The nanobody covered a helical surface of its target, a DUF86 domain-containing protein from Clostridiaceae, where a tyrosine and several aliphatic side chains lay among glutamates, amides and an arginine.

Target sequence: MNQNENIEILSEAVGYCEKLYSGMNKMVINISERNLIDIETYFKNILEGFNWVLEVSVYASRIIGEKLDLKQIQEKIQKYIDGYNNLDLLYVADVVEFELMPQVEIFYDIINRTLSNI

Starting nanobody: EVQLVESGGGVVQPGGSLRLSCAASGFTLSRHIMYWYRQAAGIERELIAAITPRGGTNYVDSVKGRFTISRDNSENTMYLQMNSLRAEDTGLYYCARVYVEANRKKAIVELIWGQGTLVTVSS

Predicted structure:
């Protein structure tokens, strides 16, 4: 049984969900205050972090016999990308706050429940 | 261009052994969580095993102790060693990964597979 390696990756992902969620919230706040100095760095880092947590979350969901709606998640990411490319940052903030951040909450819940069952 | 090619299937008697291979191209296999699925006739594809970048493994109960997932990073290849095969193990075997492409232009999130390799367990 290779449970130590599973505990390690899932535990790392829990901590990363918290960091990602905090970074998303900071991006939303920065946009609302028209603080755009680091906006491209936030955009890129959120994409990168979200992709990694998504991969781990699919793994976790398979362990506990649940399904993530990958098409729906893809649509949320696409909205984020489209908003940024169109320079519609108020829309980007809405997508982050009302679609991506709730999706990270779902990832966080799945990963924590998987850790409890192994 | 991301591709997965399964091989090593064949006909074997109950109690026999087979080793399946999954050759990956277009990405580094060891950086991703990789899966083995199988599909018996008339049934949905089922997950049977997974391996993580750090070497963590997970198996469904029906194959625990009989199947072993492993990889050779120098060959960019994953394996499924199948021992003590049973008639109910008959099916088409696929390797898979979650493919995530999200960049400044597009998002793609999907499960991708190879064409599969057939395992038949019969007397």
């Amino acid at each position: 049984m290779n449970q130590n390696e599973n505990i390690e990756i899932l535990s790392e992902a829990v901590g990363y969900c918290e960091k990602l969620y905090s970074g998303m919230n900071k991006m939303v706040i920065n946009i609302s205050e028209r603080n755009l100095i680091d906006i491209e760095t936030y955009f890129k880092n959120i994409l990168e972090g979200f992709n990694w947590v998504l991969e781990v979350s699919v793994y976790a969901s398979r362990i506990i016999g649940e399904k993530l709606d990958l098409k729906q998640i893809q649509e949320k990411i696409q909205k984020y990308i489209d908003g940024y490319n169109n320079l519609d940052l108020l829309y980007v903030a809405d997508v982050v706050e009302f679609e991506l951040m709730p999706q990270v909450e779902i990832f966080y819940d799945i990963i924590n429940r998987t850790l409890s069952n192994i | 261009e991301v591709q997965l090619v399964e091989s090593g299937g064949g006909v074997v008697q109950p109690g026999g052994s087979l080793r399946l291979s999954c050759a990956a191209s277009g990405f580094t296999l060891s950086r991703h969580i990789m899966y083995w699925y199988r599909q018996a006739a008339g049934i949905e594809r089922e997950l049977i095993a997974a391996i993580t970048p750090r070497g963590g493994t997970n198996y469904v109960d029906s194959v625990k102790g009989r199947f072993t997932i492993s990889r050779d990073n120098s060959e960019n290849t994953m394996y499924l060693q199948m021992n003590s095969l049973r008639a109910e193990d008959t099916g088409l075997y696929y390797c898979a990964r979650v493919y995530v492409e999200a960049n400044r232009k597009k998002a793609i999130v999907e499960l991708i597979w190879g064409q599969g390799t057939l395992v038949t367990v019969s007397s």

Numbering is sequential along each chain rather than by an antibody scheme. The binder's CDR1 and CDR2 loops surrounded target Tyr59 and reached Glu55, Glu8 and Glu12. Its framework met target Arg62, while CDR3 extended across target Leu47, Leu54, Val58, Gln74 and Gln78.

Every structure, gain, loss and neutral result here was computed rather than measured. Each candidate was made from the best design so far, called the template, and compared with it. All mutations were in the binder.

## Candidate 1: His32Arg, Tyr35Trp, Val109Leu

Combining His32Arg and Tyr35Trp in CDR1 with Val109Leu in CDR3 lowered predicted affinity. Arginine turned a hydrogen bond with target Glu55 into a salt bridge. Tryptophan lay against target Val58, Tyr59 and Arg62 but lost tyrosine's hydrogen bond to the Tyr59 backbone. Leucine exchanged target Leu70 for Ile73, and binder Val98 and Ala107 lost packing contacts. The larger side chains may have disturbed the fit, though none could be blamed individually.

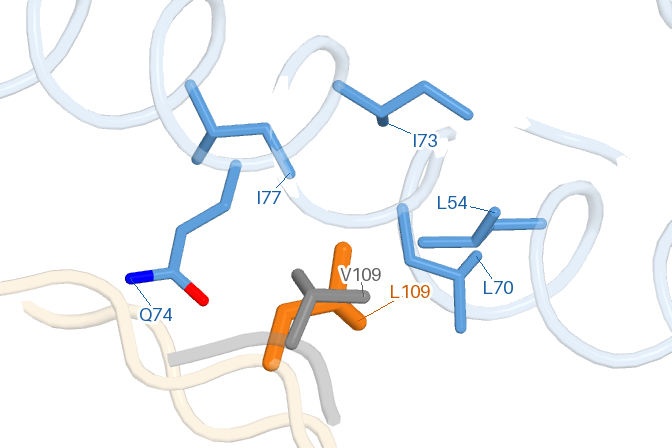
Val109Leu, with the old side chain gray, the new one orange, and target Leu54, Leu70, Ile73 and Gln74 blue. The close-ups each come from a single predicted structure, whose polar contacts are dashed; the text follows the consensus of the predictions, so the two can differ.

## Candidate 2: Gly56Tyr, Asn58Asp, Glu110Gln

With Gly56Tyr and Asn58Asp in CDR2 and Glu110Gln in CDR3, the modelled interaction became much weaker. Tyrosine reached target Glu8 and hydrogen-bonded to it, but binder residue 58 slipped off target Tyr59, and binder Thr57 lost its backbone hydrogen bond to target Asn6. The glutamine only grazed target Leu70. Replacing a flexible glycine may have distorted CDR2.

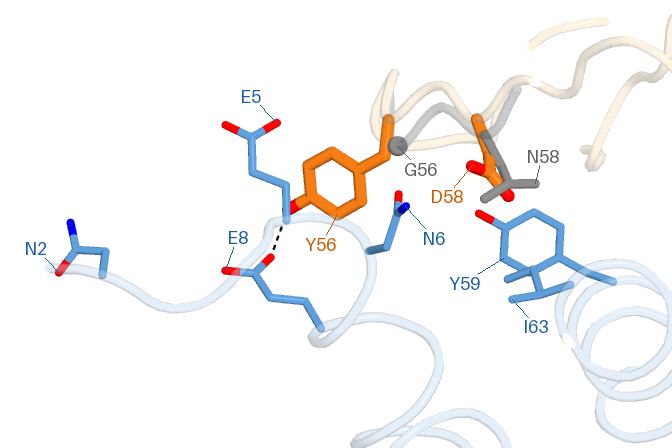
Asn58Asp and Gly56Tyr with target Asn6, Glu8, Tyr59 and Ile63.

## Candidate 3: Asn58Asp

Asn58Asp alone was predicted to be damaging. Both side chains rested on target Tyr59, so the contacts did not explain the loss. An added negative charge may have been unwelcome on this glutamate-rich surface.

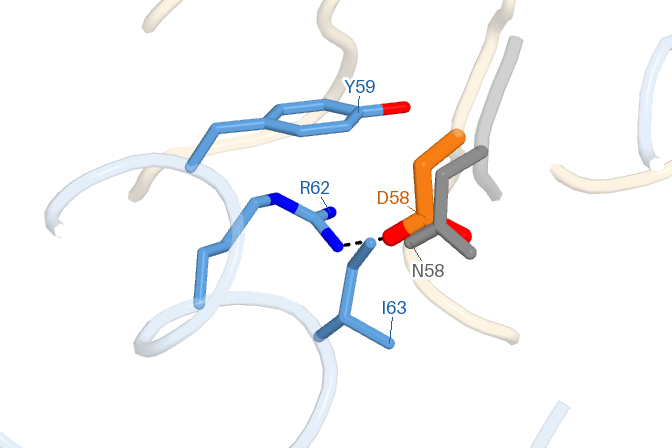
Asn58Asp with target Tyr59, Arg62 and Ile63.

## Candidate 4: Lys105Tyr

The CDR3 mutation Lys105Tyr left predicted affinity about the same and was not retained. Lysine and tyrosine alike only brushed target Gln78, Ile81 and Asn85, suggesting that neither the charge nor the ring contributed much.

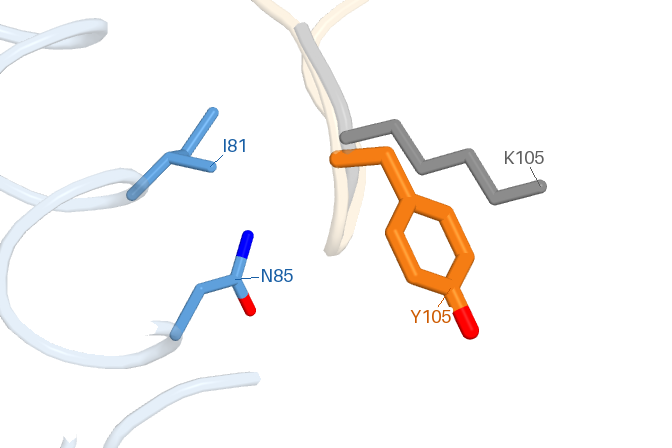
Lys105Tyr with target Ile81 and Asn85.

## Candidate 5: Thr57Lys, Lys105Ala, Ala107His

Thr57Lys in CDR2, together with Lys105Ala and Ala107His in CDR3, was predicted to be severely damaging. No reliable binding arrangement emerged. In the template, Thr57 had made a backbone hydrogen bond to target Asn6, and Ala107 had fitted against target Ile77 and Gln78. Either site might have lacked room for a larger residue, but the cause remained unresolved.

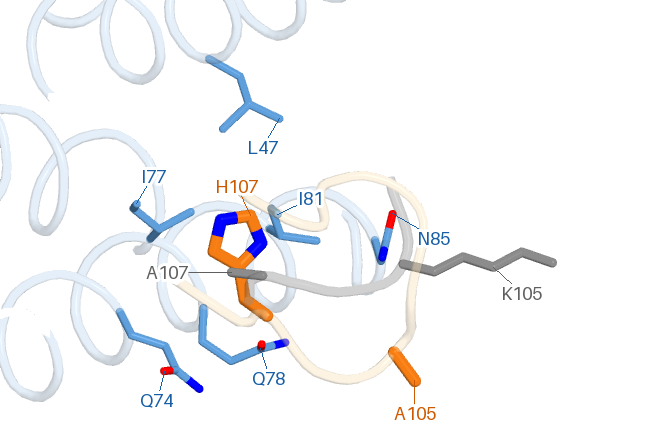
Ala107His and Lys105Ala with target Ile77, Gln78, Ile81 and Asn85.

## Candidate 6: Lys105Gly

Predicted affinity was higher with Lys105Gly, and this candidate replaced the starting design as the template. Lysine's glancing contacts gave way to a backbone hydrogen bond with target Gln78. Meanwhile, binder Arg104 lost its salt bridge to target Glu40 and its backbone hydrogen bond to Asn85. Since tyrosine had made no difference here, glycine's backbone freedom plausibly let the loop settle more favorably.

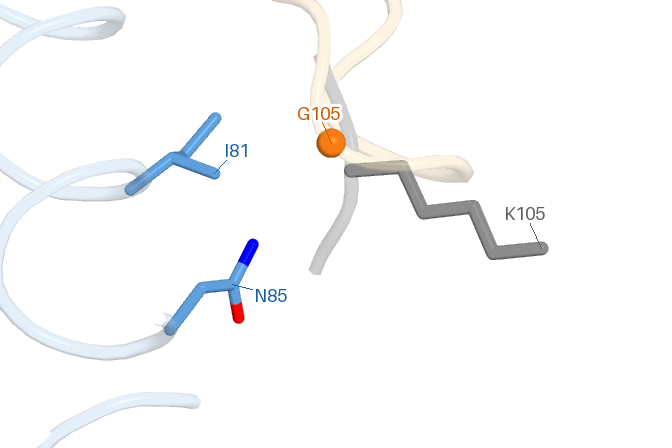
Lys105Gly with target Ile81 and Asn85.

## Candidate 7: Val100Ile

Val100Ile in CDR3 was predicted to be tolerated, without a gain, so the template stood. Isoleucine, one carbon larger, kept valine's contact with target Asn51 and also reached Leu54, a hydrophobic addition apparently too small to matter alone.

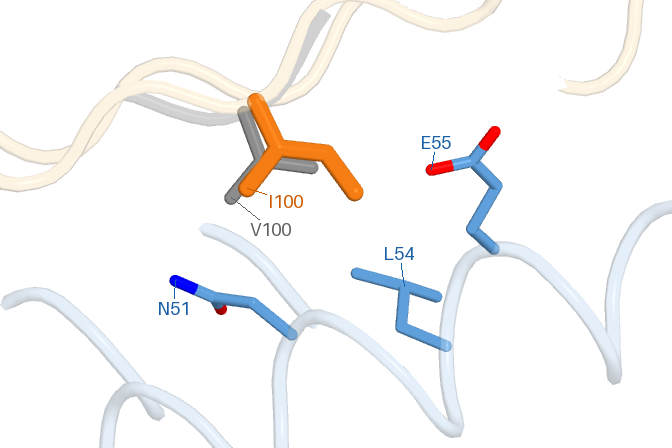
Val100Ile with target Asn51, Leu54 and Glu55.

## Candidate 8: Ile33Lys

Ile33Lys in CDR1 gave far lower predicted affinity. Isoleucine had nestled against target Glu55 and Tyr59 while making a backbone hydrogen bond to Glu55, whereas the lysine variant could not be placed with confidence. Despite the nearby glutamate, this site probably needed nonpolar packing and could not repay the cost of stripping water from a charge.

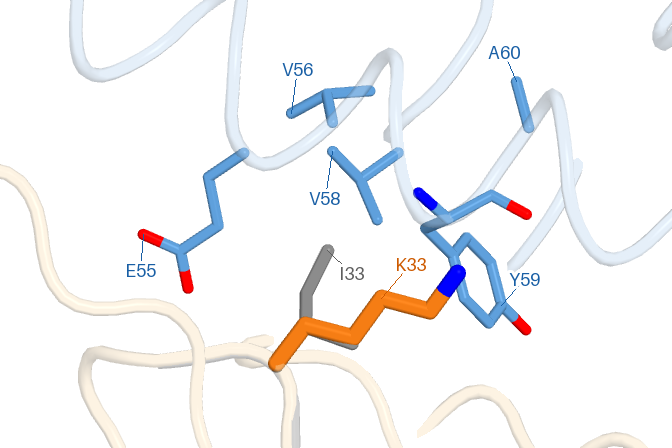
Ile33Lys laid onto the template's pose, with target Glu55, Val58 and Tyr59.

## Candidate 9: Thr52Val

The modelled interaction was essentially unchanged by Thr52Val in CDR2, which was set aside. Exchanging a hydroxyl for a methyl preserved contact with target Tyr59 and added Glu5 and Ile9. Binder Ile33 and Arg54 also gained packing, while binder Asn58 lost touch with target Ile63. The wider contact brought no evident benefit.

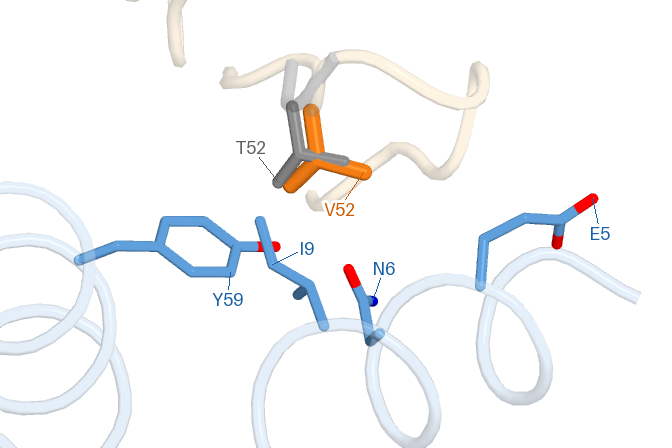
Thr52Val with target Glu5, Ile9 and Tyr59.

## Candidate 10: Val98Leu

Val98Leu in CDR3 was predicted to be advantageous and joined Lys105Gly in the template. Valine had reached only target Val58, while leucine also met Leu54 and Glu55. Its extra length probably filled space over this largely nonpolar stretch of helix.

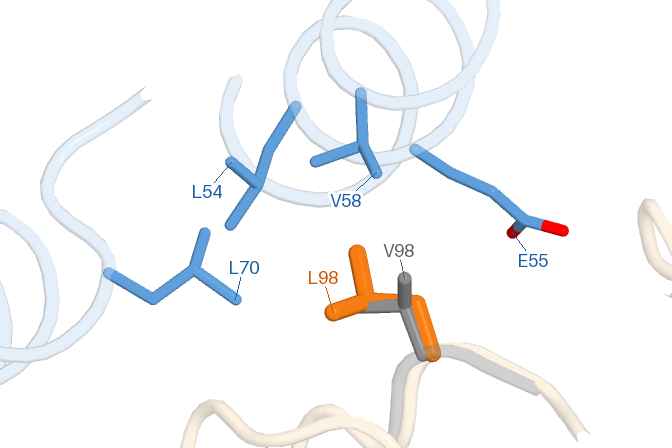
Val98Leu with target Leu54, Glu55 and Val58.

## Candidate 11: Leu111Phe

Leu111Phe in CDR3 had a neutral predicted effect and was not carried forward. Where leucine had scarcely reached target Arg62, the ring lay against Val58, Arg62 and Leu70. However, binder Leu98 lost contact with target Leu54, so one gain in packing may have been paid for with a loss nearby.

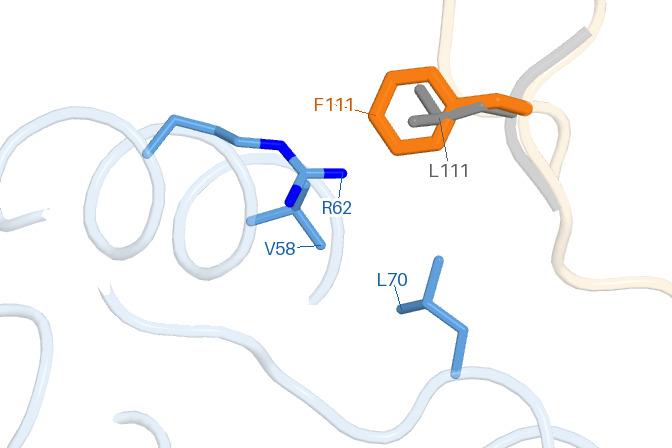
Leu111Phe with target Val58, Arg62 and Leu70.

## Candidate 12: Ala102Ser

Predicted affinity held steady with Ala102Ser in CDR3, and the template kept alanine. Serine preserved the contact with target Leu47 and added a hydrogen bond to Asn51. Such a bond may yield little when it merely replaces bonds to water.

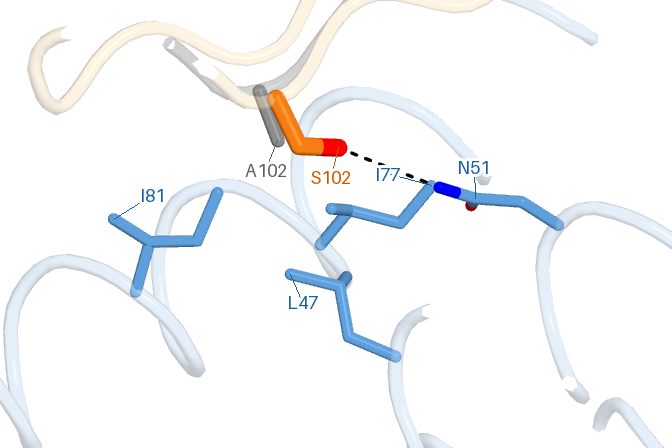
Ala102Ser with target Leu47 and Asn51.

## Candidate 13: His32Arg, Tyr99Leu, Val100Ile

His32Arg in CDR1, combined with Tyr99Leu and Val100Ile in CDR3, made the modelled interaction stronger, and all three entered the template. Arginine replaced histidine's hydrogen bond to target Glu55 with a salt bridge. Isoleucine extended the packing from target Asn51 to Leu54 and Glu55, although binder Leu98 lost its contact with that target leucine. Binder residue 99 made no lasting contact before or after.

The charge pair was a plausible contributor, since Val100Ile alone had been neutral in an earlier template. Yet His32Arg had also been part of the unfavorable first candidate, and an indirect effect of Tyr99Leu remained possible, so the credit belonged to the combination.

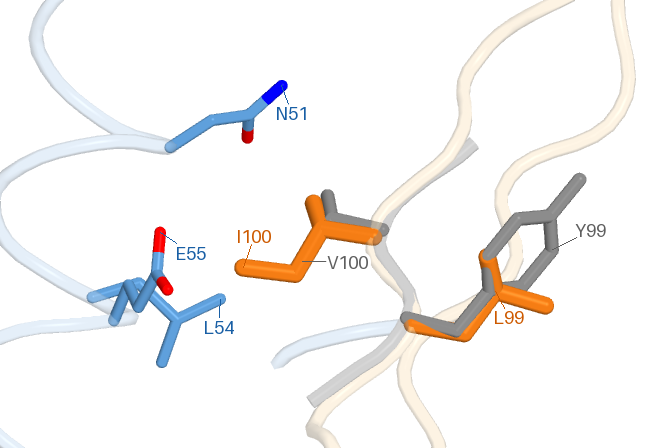
Val100Ile and Tyr99Leu with target Asn51, Leu54 and Glu55.

## Candidate 14: Leu98Phe

Leu98Phe in CDR3 weakened the modelled interaction, so leucine stayed. The ring kept contact with target Val58 and added Arg62 and Leu70, while the backbone hydrogen bond to target Gln74 passed from binder Val109 to Ala107. This shift suggested that aromatic bulk displaced the loop where leucine had fitted.

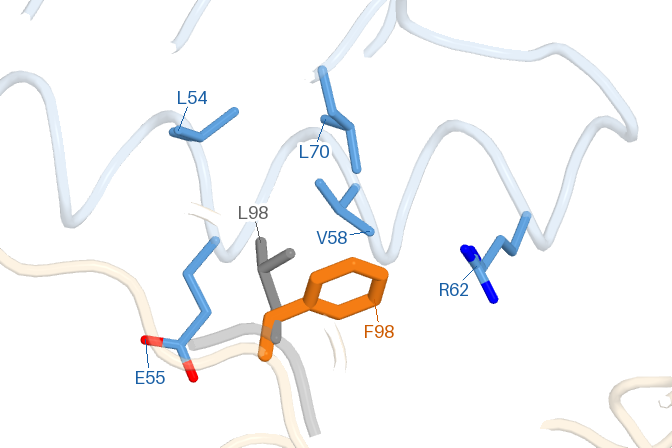
Leu98Phe with target Val58, Arg62 and Leu70.

## Candidate 15: Arg104Gly

Arg104Gly in CDR3 was predicted to be tolerated but offered no advantage and was not kept. The arginine had lost its target partners when Lys105Gly was introduced, and glycine found none either, so there was apparently little to lose.

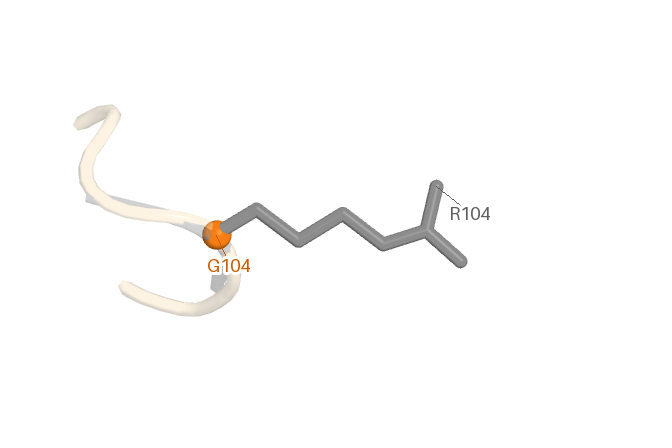
Arg104Gly, with no target residue near enough to be drawn.

## Candidate 16: Thr52Val

Repeated on the newer template, Thr52Val again left predicted affinity about level and was not adopted. Valine retained threonine's contact with target Tyr59 and added Ile9. A small branched shape seemed sufficient here, with or without a hydroxyl.

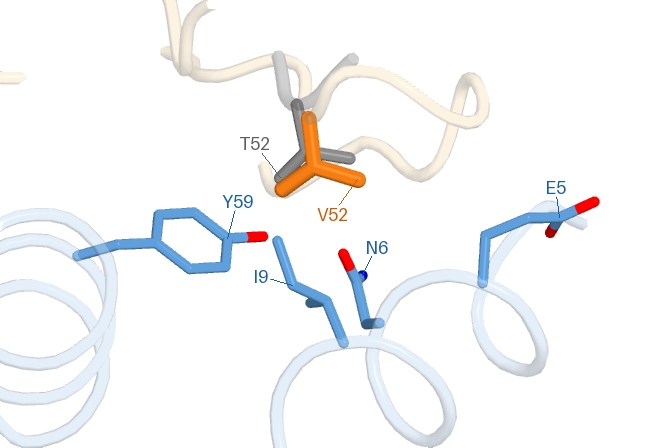
Thr52Val with target Glu5, Asn6, Ile9 and Tyr59.

## The resulting design

Candidate 13 was the best overall, with predicted affinity far higher than that of the starting nanobody. It carried His32Arg, Val98Leu, Tyr99Leu, Val100Ile and Lys105Gly, and its interface was modelled with confidence.

Final nanobody: EVQLVESGGGVVQPGGSLRLSCAASGFTLSRRIMYWYRQAAGIERELIAAITPRGGTNYVDSVKGRFTISRDNSENTMYLQMNSLRAEDTGLYYCARLLIEANRGKAIVELIWGQGTLVTVSS

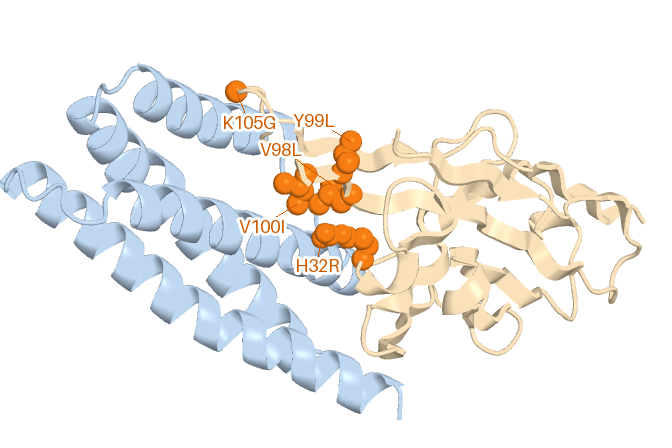
The final complex, with the target pale blue, the binder pale orange and side chains that differ from the start as orange spheres.

The predictions favored a binder that surrounded target Tyr59 with nonpolar Ile33, small residues at 50 and 52, and neutral Asn58. Binder Tyr35 hydrogen-bonded to that tyrosine's backbone, and framework Tyr37 and Leu47 held target Arg62. Positive charges in the favored design had definite partners: binder Arg32 paired with target Glu55, and binder Arg54 with target Glu8 and Glu12.

In CDR3, they favored aliphatic side chains at 98, 100 and 109 over target Leu54, Val58 and Leu70. Flexible Gly105, small Ala107 and Val109 in the binder supplied backbone hydrogen bonds to target Gln78 and Gln74.

The predictions disfavored lysine at binder position 33, aspartate at 58 and phenylalanine at 98. Larger residues at 35, 56, 57, 107 and 109 were suspect, though tested only in combinations. Extra contacts alone often brought no predicted gain, particularly when added bulk disturbed a neighbor's fit.